User: The target is a cupin domain-containing protein from Hyphomicrobiales, possibly just one domain of it: MQVPPSPGTPGLEAFSQSAQERSWEPLFPDFGDSSPLLSILRVDAQTGGAVIVLKFPADFHFPKHTHLKSETTFLLAGTHYFEDCDAGKIFRIEEQGYFFLPPHHVHQAWVKAGSLLVAVLEGGAQIDWVEPPPVPGTPVVFPE

The starting binder is a nanobody: EVQLVESGGGLVQAGGSLRLSCVASGITGGLNFVAWYRQPPGNERDWVATIFGKRTIYADSVKGRFTVSRDNAKNTLYLQMNSLEPEDTATYYCWDFRYSIWGQGTLVTVSS

Modelled complex:
Amino acid sequence: MQVPPSPGTPGLEAFSQSAQERSWEPLFPDFGDSSPLLSILRVDAQTGGAVIVLKFPADFHFPKHTHLKSETTFLLAGTHYFEDCDAGKIFRIEEQGYFFLPPHHVHQAWVKAGSLLVAVLEGGAQIDWVEPPPVPGTPVVFPE
Amino acid sequence: EVQLVESGGGLVQAGGSLRLSCVASGITGGLNFVAWYRQPPGNERDWVATIFGKRTIYADSVKGRFTVSRDNAKNTLYLQMNSLEPEDTATYYCWDFRYSIWGQGTLVTVSS
């Protein structure tokens, strides 16, 4: 079963979707209007791998976490920082930039308000927290 | 505080059936963006099925044998597992996209 309309042939047809047709859900509902917004564009029926879009109405911090499989993320707008926690190195990604995280890689991220990204999460749109998950009310402090 | 608790696991012979439950507490808006994963002994967690709004998507390995359903009045997600095979032996976890949380899991053992 796929994200797009399904007239007649479930899951196996080529399709397209405009940005206006995209539905958005808050990723962290307790953040209210400051939550990142998630749209799942496609899920691979063999693996659960997901193509998602995130947009950020406010600055946001993802505490340290991993994913079951790799992440590939392309930044369409704004600014994204991530820390490779194994190497202790911080990367800054600007518009049109791209990054890759291998499976089970411990990382954290800081994302500027106005950012828009597309990510491919090969293990599905899931997160394994290493630190407590984010809670509202804490100012986002970007790395220098 | 948001919690997910899985139950219904146990020992079953190949060809048998089990129904798993995932009860959510502390959530708002129902169980509309959730997934089942499983972790076979000594292996990585694997994807089983996803509910995203009105859509349900199954892994090819379980399609036709497993069915996801839910009862939003009880904040409960179900996984009906039929025609079980030894390869289905795993700890089964539910996951909620919106809160990014896992339950503690429920063990299913399928004997040959």

Where does it sit?

Advisor: Its CDRs and part of its framework cover target residues around Glu25 to Pro29, Ile40 to Gly48, and Gly123 to Trp129. Numbering runs sequentially along each chain, without an antibody scheme. All the structures and outcomes here are computed predictions about the interface, not measurements.

User: With that nanobody as the baseline, what does Phe33→Arg + Arg55→Ile do?

Advisor: It underperforms in silico. In CDR1, Arg33 keeps phenylalanine's contact with target Glu25, adding a salt bridge to it and a hydrogen bond to the target's Pro26 backbone. In CDR2, Ile55 loses arginine's contact with target Met1. The new polar bonds may not repay the loss of a ring, but either substitution could be responsible.

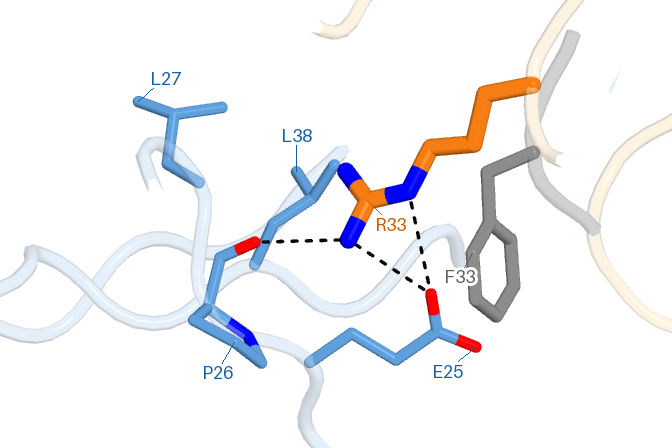
Phe33→Arg near target Glu25, Pro26, Leu27 and Leu38, with the old side chain gray, the new one orange and the target's residues blue. These views use one predicted model apiece and draw its polar contacts as dashes; some don't hold up in repeat predictions, and the text doesn't count them.

User: What about Arg55→Gln + Ile57→Arg?

Advisor: Computed binding goes down. These CDR2 positions touch target Met1 and Val43 in the baseline, but the variant cannot be placed reliably, so its contacts are unknown. A charge beside the hydrophobic valine may be unwelcome.

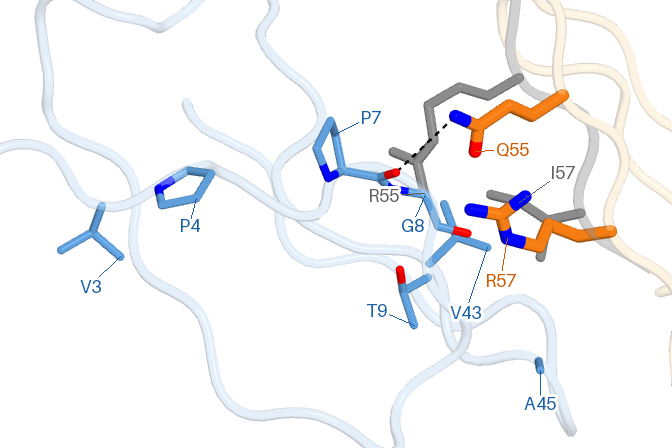
Arg55→Gln + Ile57→Arg, with target residues including Val43 and Ala45.

User: And Asn32→Tyr + Phe33→Tyr?

Advisor: This is a predicted gain, and it becomes the baseline. Asn32 has no lasting contact, whereas Tyr32 lies against target Pro26 and Pro29 and hydrogen-bonds to Glu25 and the Pro26 backbone. The binder shifts, and position 33 trades target Glu25 for Ala125. Aromatic rings stack well on prolines, which plausibly contributes.

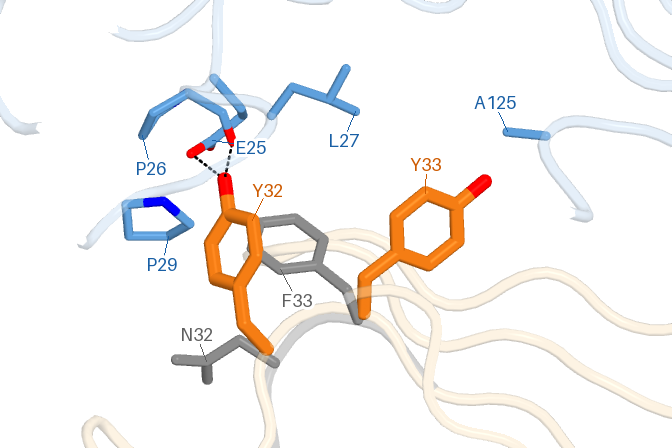
Asn32→Tyr + Phe33→Tyr near target Glu25, Pro26, Pro29 and Ala125, with the old binder laid onto the new pose.

User: How does Tyr32→Phe + Tyr33→Phe + Ile57→Tyr compare?

Advisor: Computed binding is about level, so the baseline stays. Phe32 loses the hydrogen bonds but keeps both target prolines. Phe33 adds target Leu27, and Tyr57 reaches target Ile40 as well as Val43. Either the CDR1 rings matter more than their hydroxyls, or gains and losses cancel.

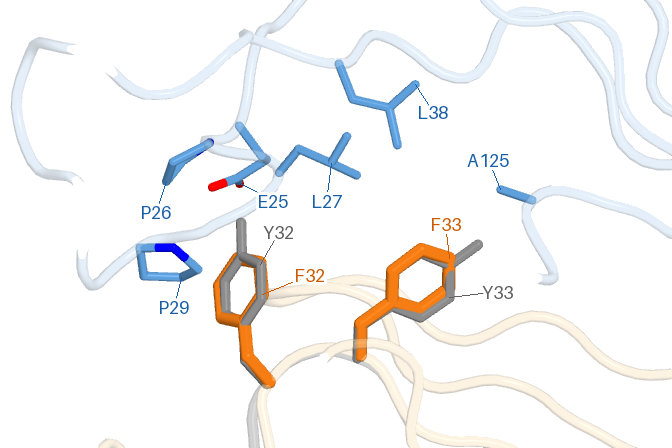
Tyr32→Phe + Tyr33→Phe near target Glu25, Pro26, Leu27, Pro29 and Ala125.

User: What happens with Tyr32→Thr alone?

Advisor: The result is a predicted loss. Threonine keeps none of tyrosine's contacts with target Glu25, Pro26 and Pro29. The binder moves, and its Trp95 leaves target Ile127. A small hydroxyl-bearing residue seems unable to replace the ring's reach and surface.

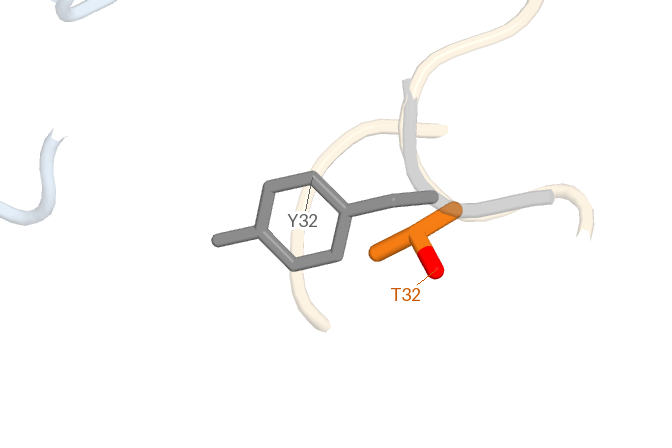
Tyr32→Thr, with the old binder laid onto the new pose and no target residue close enough to draw.

User: What about Phe52→Ser + Trp95→Gln?

Advisor: That design underperforms in silico. Phe52 in CDR2 covers target Glu25, Leu38 and Ile40, and serine gives all of that up. In CDR3, Gln95 keeps target Gln126 but loses Ile127, and the pose shifts. Both substitutions strip a ring from hydrophobic surface, a likely cost.

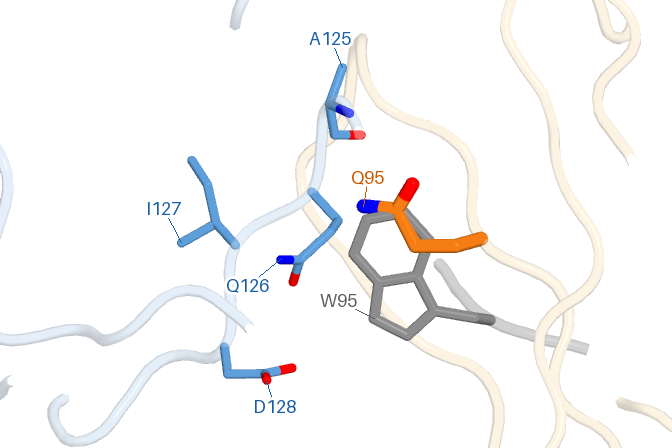
Trp95→Gln beside target Ala125, Gln126, Ile127 and Asp128.

User: And Tyr99→Thr?

Advisor: It outperforms the baseline in silico and replaces it. Both residues at this CDR3 position only graze target Trp129 and Pro133, so the contacts don't explain the gain. A compact side chain may simply suit the loop better.

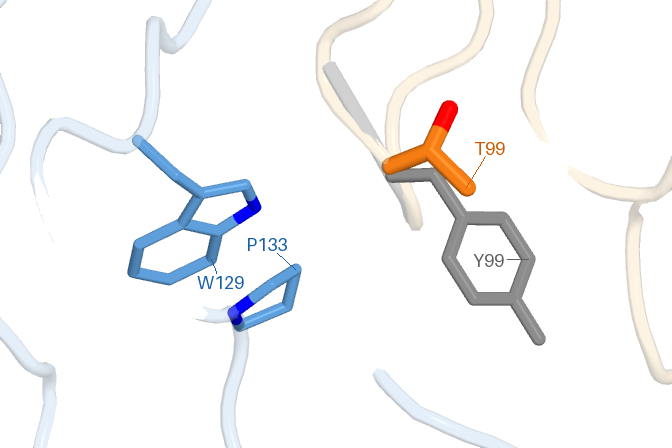
Tyr99→Thr near target Trp129 and Pro133.

User: What does Tyr33→Arg do on that baseline?

Advisor: Computed binding drops sharply. Tyr33 rests against target Leu27 and Ala125, while arginine offers only a hydrogen bond to the Leu27 backbone. The binder's Tyr32 also loses its bond to target Pro26. Both designs with Arg33 lose, suggesting that this nonpolar patch prefers a ring to a charge.

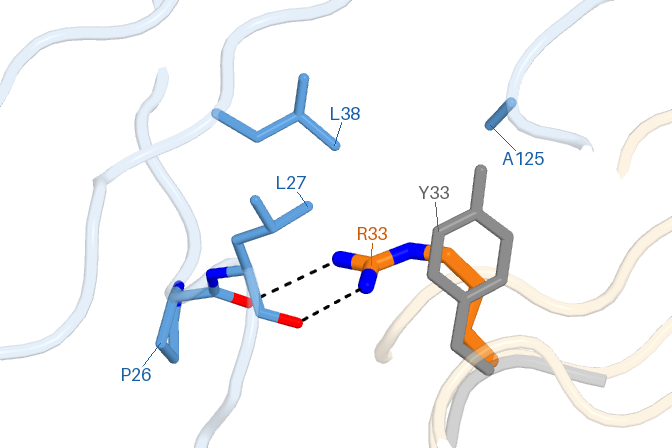
Tyr33→Arg among target Pro26, Leu27, Leu38 and Ala125.

User: How about Tyr32→Arg + Phe97→Trp + Ser100→Arg?

Advisor: A large predicted loss follows, with a different pose. Arg32 forms a salt bridge with target Glu25 but abandons the prolines. In CDR3, Trp97 leaves target Phe28 and spreads toward Leu38 and Ala125, while Arg100 pairs with target Asp30 and leaves Ile127 and Asp128. The salt bridges apparently cannot make up for the original fit.

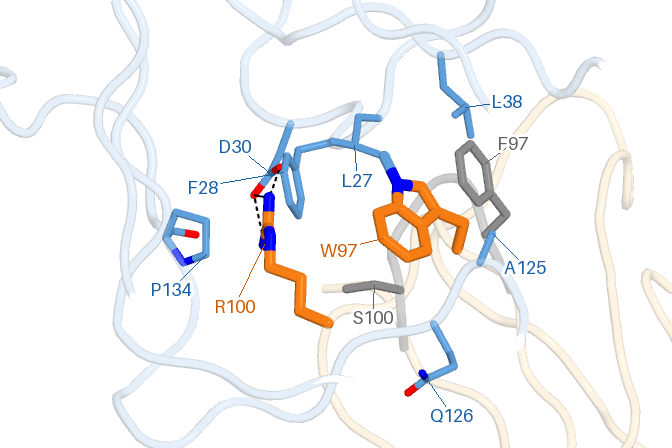
Phe97→Trp + Ser100→Arg near target Leu27, Phe28, Asp30 and Ala125, with the old binder laid onto the new pose.

User: And Arg55→Phe + Phe97→Trp + Ser100→Asn?

Advisor: It underperforms badly in silico, and no dependable pose emerges. In the baseline, Arg55 just brushes target Ile40, Phe97 nestles against target Leu27, Phe28 and Ile127, and Ser100 hydrogen-bonds to the target's Trp129 backbone. Larger residues may crowd CDR3, though the cause isn't isolated.

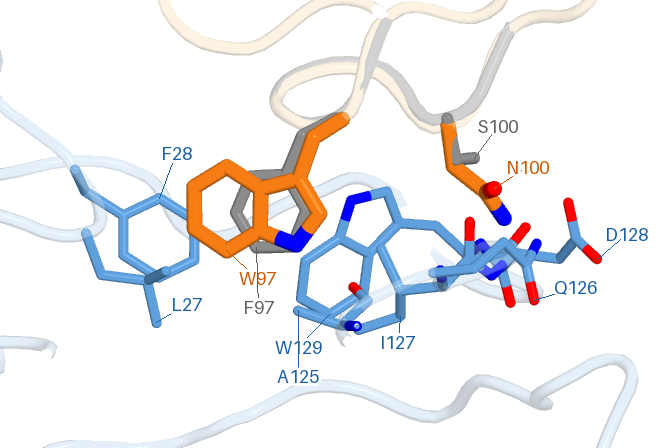
Phe97→Trp + Ser100→Asn laid onto the baseline's pose, near target Leu27, Phe28, Ile127 and Trp129.

User: What comes of Val34→Ser + Ile57→Phe?

Advisor: Computed binding goes up, making this the baseline. Phe57 spans target Ile40 and Val43, where isoleucine reaches only Val43. Position 34 in CDR1 has no stable contact either way. Elsewhere, the binder's Tyr33 gains target Leu38 and its Phe97 gains a backbone hydrogen bond with target Trp129. Broader hydrophobic coverage is a plausible reason, but Ser34 could help indirectly.

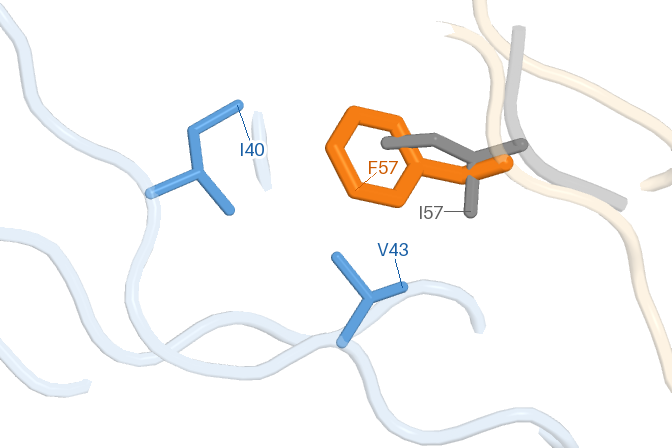
Ile57→Phe beside target Ile40 and Val43.

User: What about Phe57→Tyr + Thr99→Leu?

Advisor: The predicted loss is large. Tyr57 holds target Val43 but loses Ile40, and Leu99 lacks threonine's faint contact with target Trp129 and Pro133. Next door, the binder's Arg98 lets go of target Phe28 and Pro134. Tyr57 appears earlier in a design with no net change, so Leu99 may share the blame.

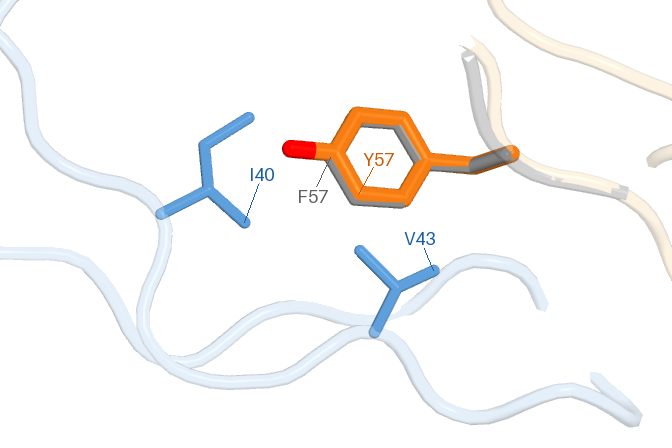
Phe57→Tyr beside target Ile40 and Val43.

User: And Phe57→Leu + Thr99→Arg?

Advisor: Computed binding falls steeply. Leu57 slips from target Ile40 and Val43 to Ala45, and Arg99 finds no steady partner. As the pose shifts, the binder's Tyr32 loses target Glu25 and Pro29, so the disruption appears to extend into CDR1.

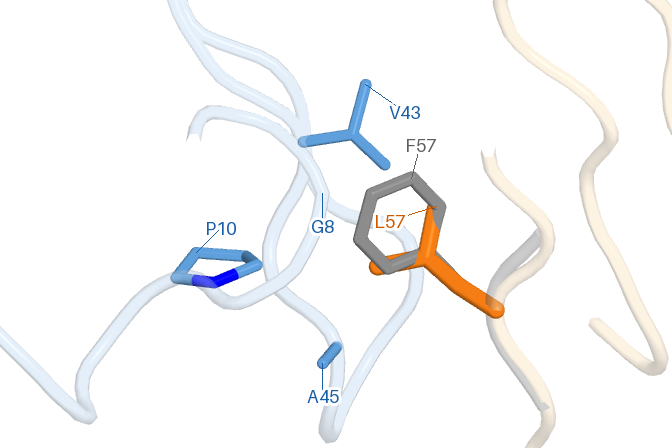
Phe57→Leu near target Val43 and Ala45, with the old binder laid onto the new pose.

User: How does Phe57→Val + Thr99→Tyr fare?

Advisor: It underperforms by a wide margin in silico. Val57 touches target Val43 and Ala45 but misses Ile40, and Tyr99 meets target Pro29 in a shifted pose. Tyr99 already trails threonine when compared alone, so both shrinking position 57 and enlarging position 99 could contribute.

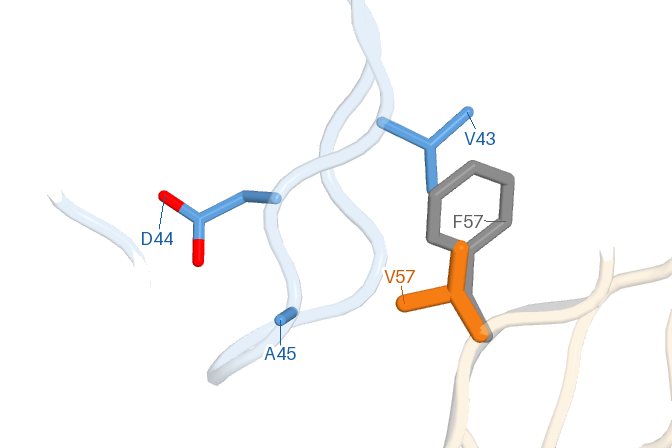
Phe57→Val near target Val43, Asp44 and Ala45, with the old binder laid onto the new pose.

User: What does Lys54→Ser do?

Advisor: The prediction is essentially unchanged, and the baseline stands. Lysine at this CDR2 position hardly reaches target Glu25, while serine hydrogen-bonds to it. Such a bond may gain little over bonding to water.

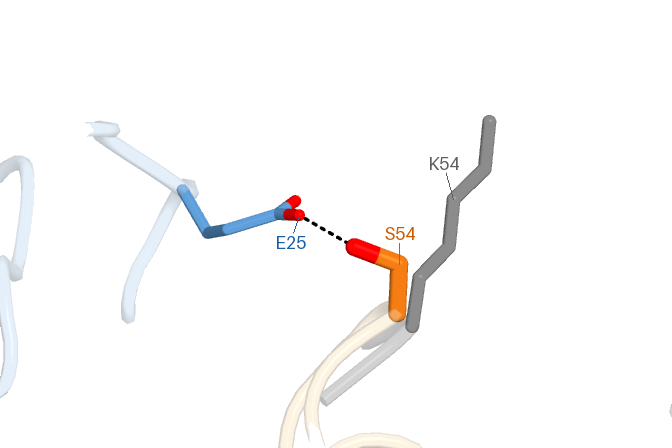
Lys54→Ser beside target Glu25.

User: And Arg98→Lys + Ser100→Pro?

Advisor: That brings a heavy predicted loss. Lys98 keeps the salt bridge with target Asp30 but loses arginine's contact with Phe28 and its hydrogen bonds to Trp129 and Pro134. Pro100 loses serine's hold on target Ile127 through Trp129, only skimming the last. Charge alone seems insufficient here, and proline, which cannot donate a hydrogen bond, may also distort CDR3.

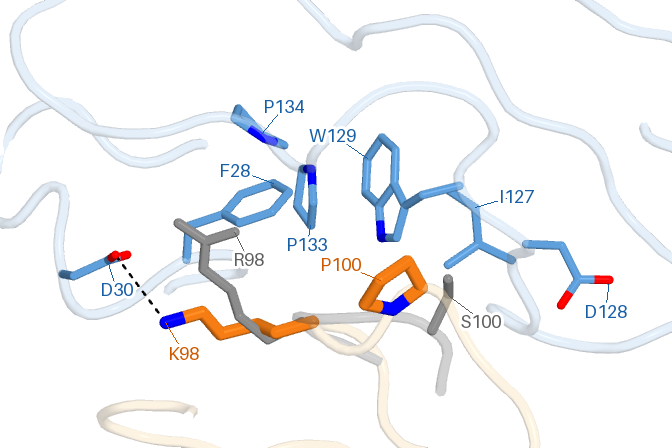
Arg98→Lys + Ser100→Pro near target Phe28, Asp30, Trp129 and Pro134.

User: What about Gly29→Asp + Tyr32→Trp + Arg55→Leu?

Advisor: This design outperforms in silico and is carried forward. Trp32 lies across target Glu25, Pro26 and Pro29, exchanging tyrosine's hydrogen bond to Glu25 for one to the Pro26 backbone. Where glycine has no stable contact, the binder's Asp29 bonds to the backbone of target Asp30, though it sits near that residue's like charge. Leu55 gives up arginine's bond to the target's Ile40 backbone. The broader ring is a plausible contributor, but no substitution can be credited alone.

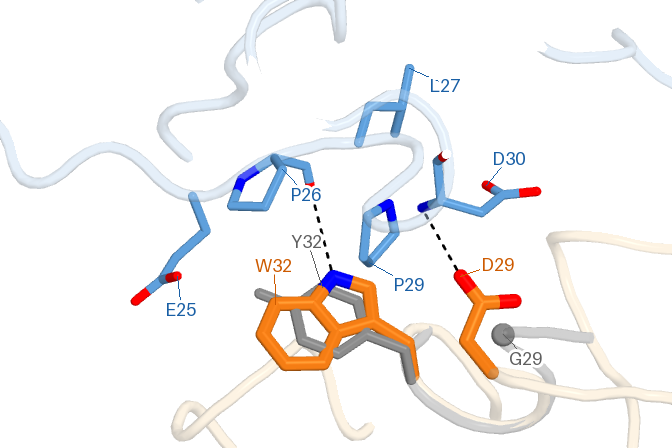
Tyr32→Trp + Gly29→Asp along target Glu25, Pro26, Leu27, Pro29 and Asp30.

User: And Phe52→Tyr + Phe97→Tyr + Ser100→Ala?

Advisor: Computed binding goes far down. Tyr52 keeps only target Ile40, Tyr97 trades target Leu27, Phe28 and Ile127 for Ala125, and Ala100 stays by target Trp129 but leaves Ile127 and Asp128. The pose shifts, taking the binder's Trp32 off both prolines. The added hydroxyls may fit these hydrophobic patches poorly, and losing serine's could also matter.

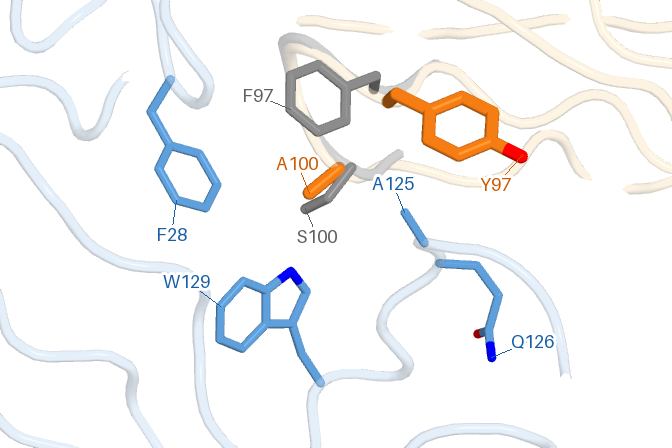
Phe97→Tyr + Ser100→Ala near target Phe28, Ala125, Gln126 and Trp129, with the old binder laid onto the new pose.

User: Which design is best overall?

Advisor: The best carries Gly29→Asp + Asn32→Trp + Phe33→Tyr + Val34→Ser + Arg55→Leu + Ile57→Phe + Tyr99→Thr. It far outperforms the starting nanobody in silico, and its interface is predicted with confidence.

Its sequence is: EVQLVESGGGLVQAGGSLRLSCVASGITDGLWYSAWYRQPPGNERDWVATIFGKLTFYADSVKGRFTVSRDNAKNTLYLQMNSLEPEDTATYYCWDFRTSIWGQGTLVTVSS

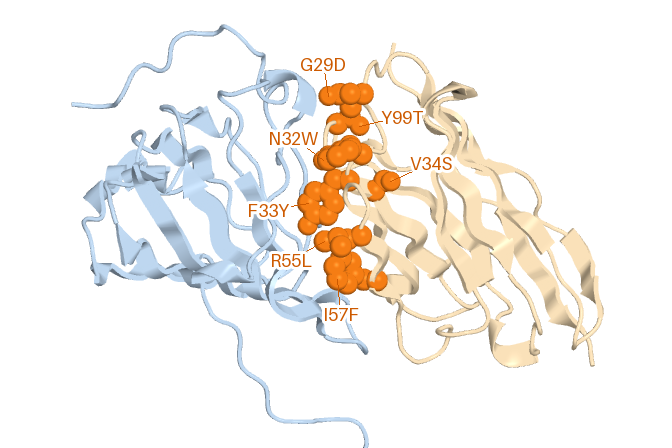
The whole final complex, with the target pale blue, the binder pale orange and side chains that differ from the start as orange spheres.

User: So what does this target want from a binder?

Advisor: The predictions favor aromatic rings over its nonpolar patches. That means a large ring at binder position 32 for target Pro26 and Pro29, tyrosine or phenylalanine at 33 for target Leu27 and Ala125, and phenylalanines at 52 and 57 for target Leu38, Ile40 and Val43. In the framework, Trp47 and Asp60 hold the target's Ala45 region, though neither is varied.

In CDR3, they favor keeping Trp95 and Phe97 against target Ile127, Arg98 for target Phe28 and Asp30, compact threonine at 99, and Ser100 beside the target's Trp129 backbone. Apart from position 99, that evidence comes from combined substitutions.

They disfavor arginine in place of the CDR1 rings, small residues at 32 or 52, bulk at 99, and designs that enlarge Phe97 or replace Ser100. A new salt bridge or hydrogen bond is a poor reason to give up a well-seated ring.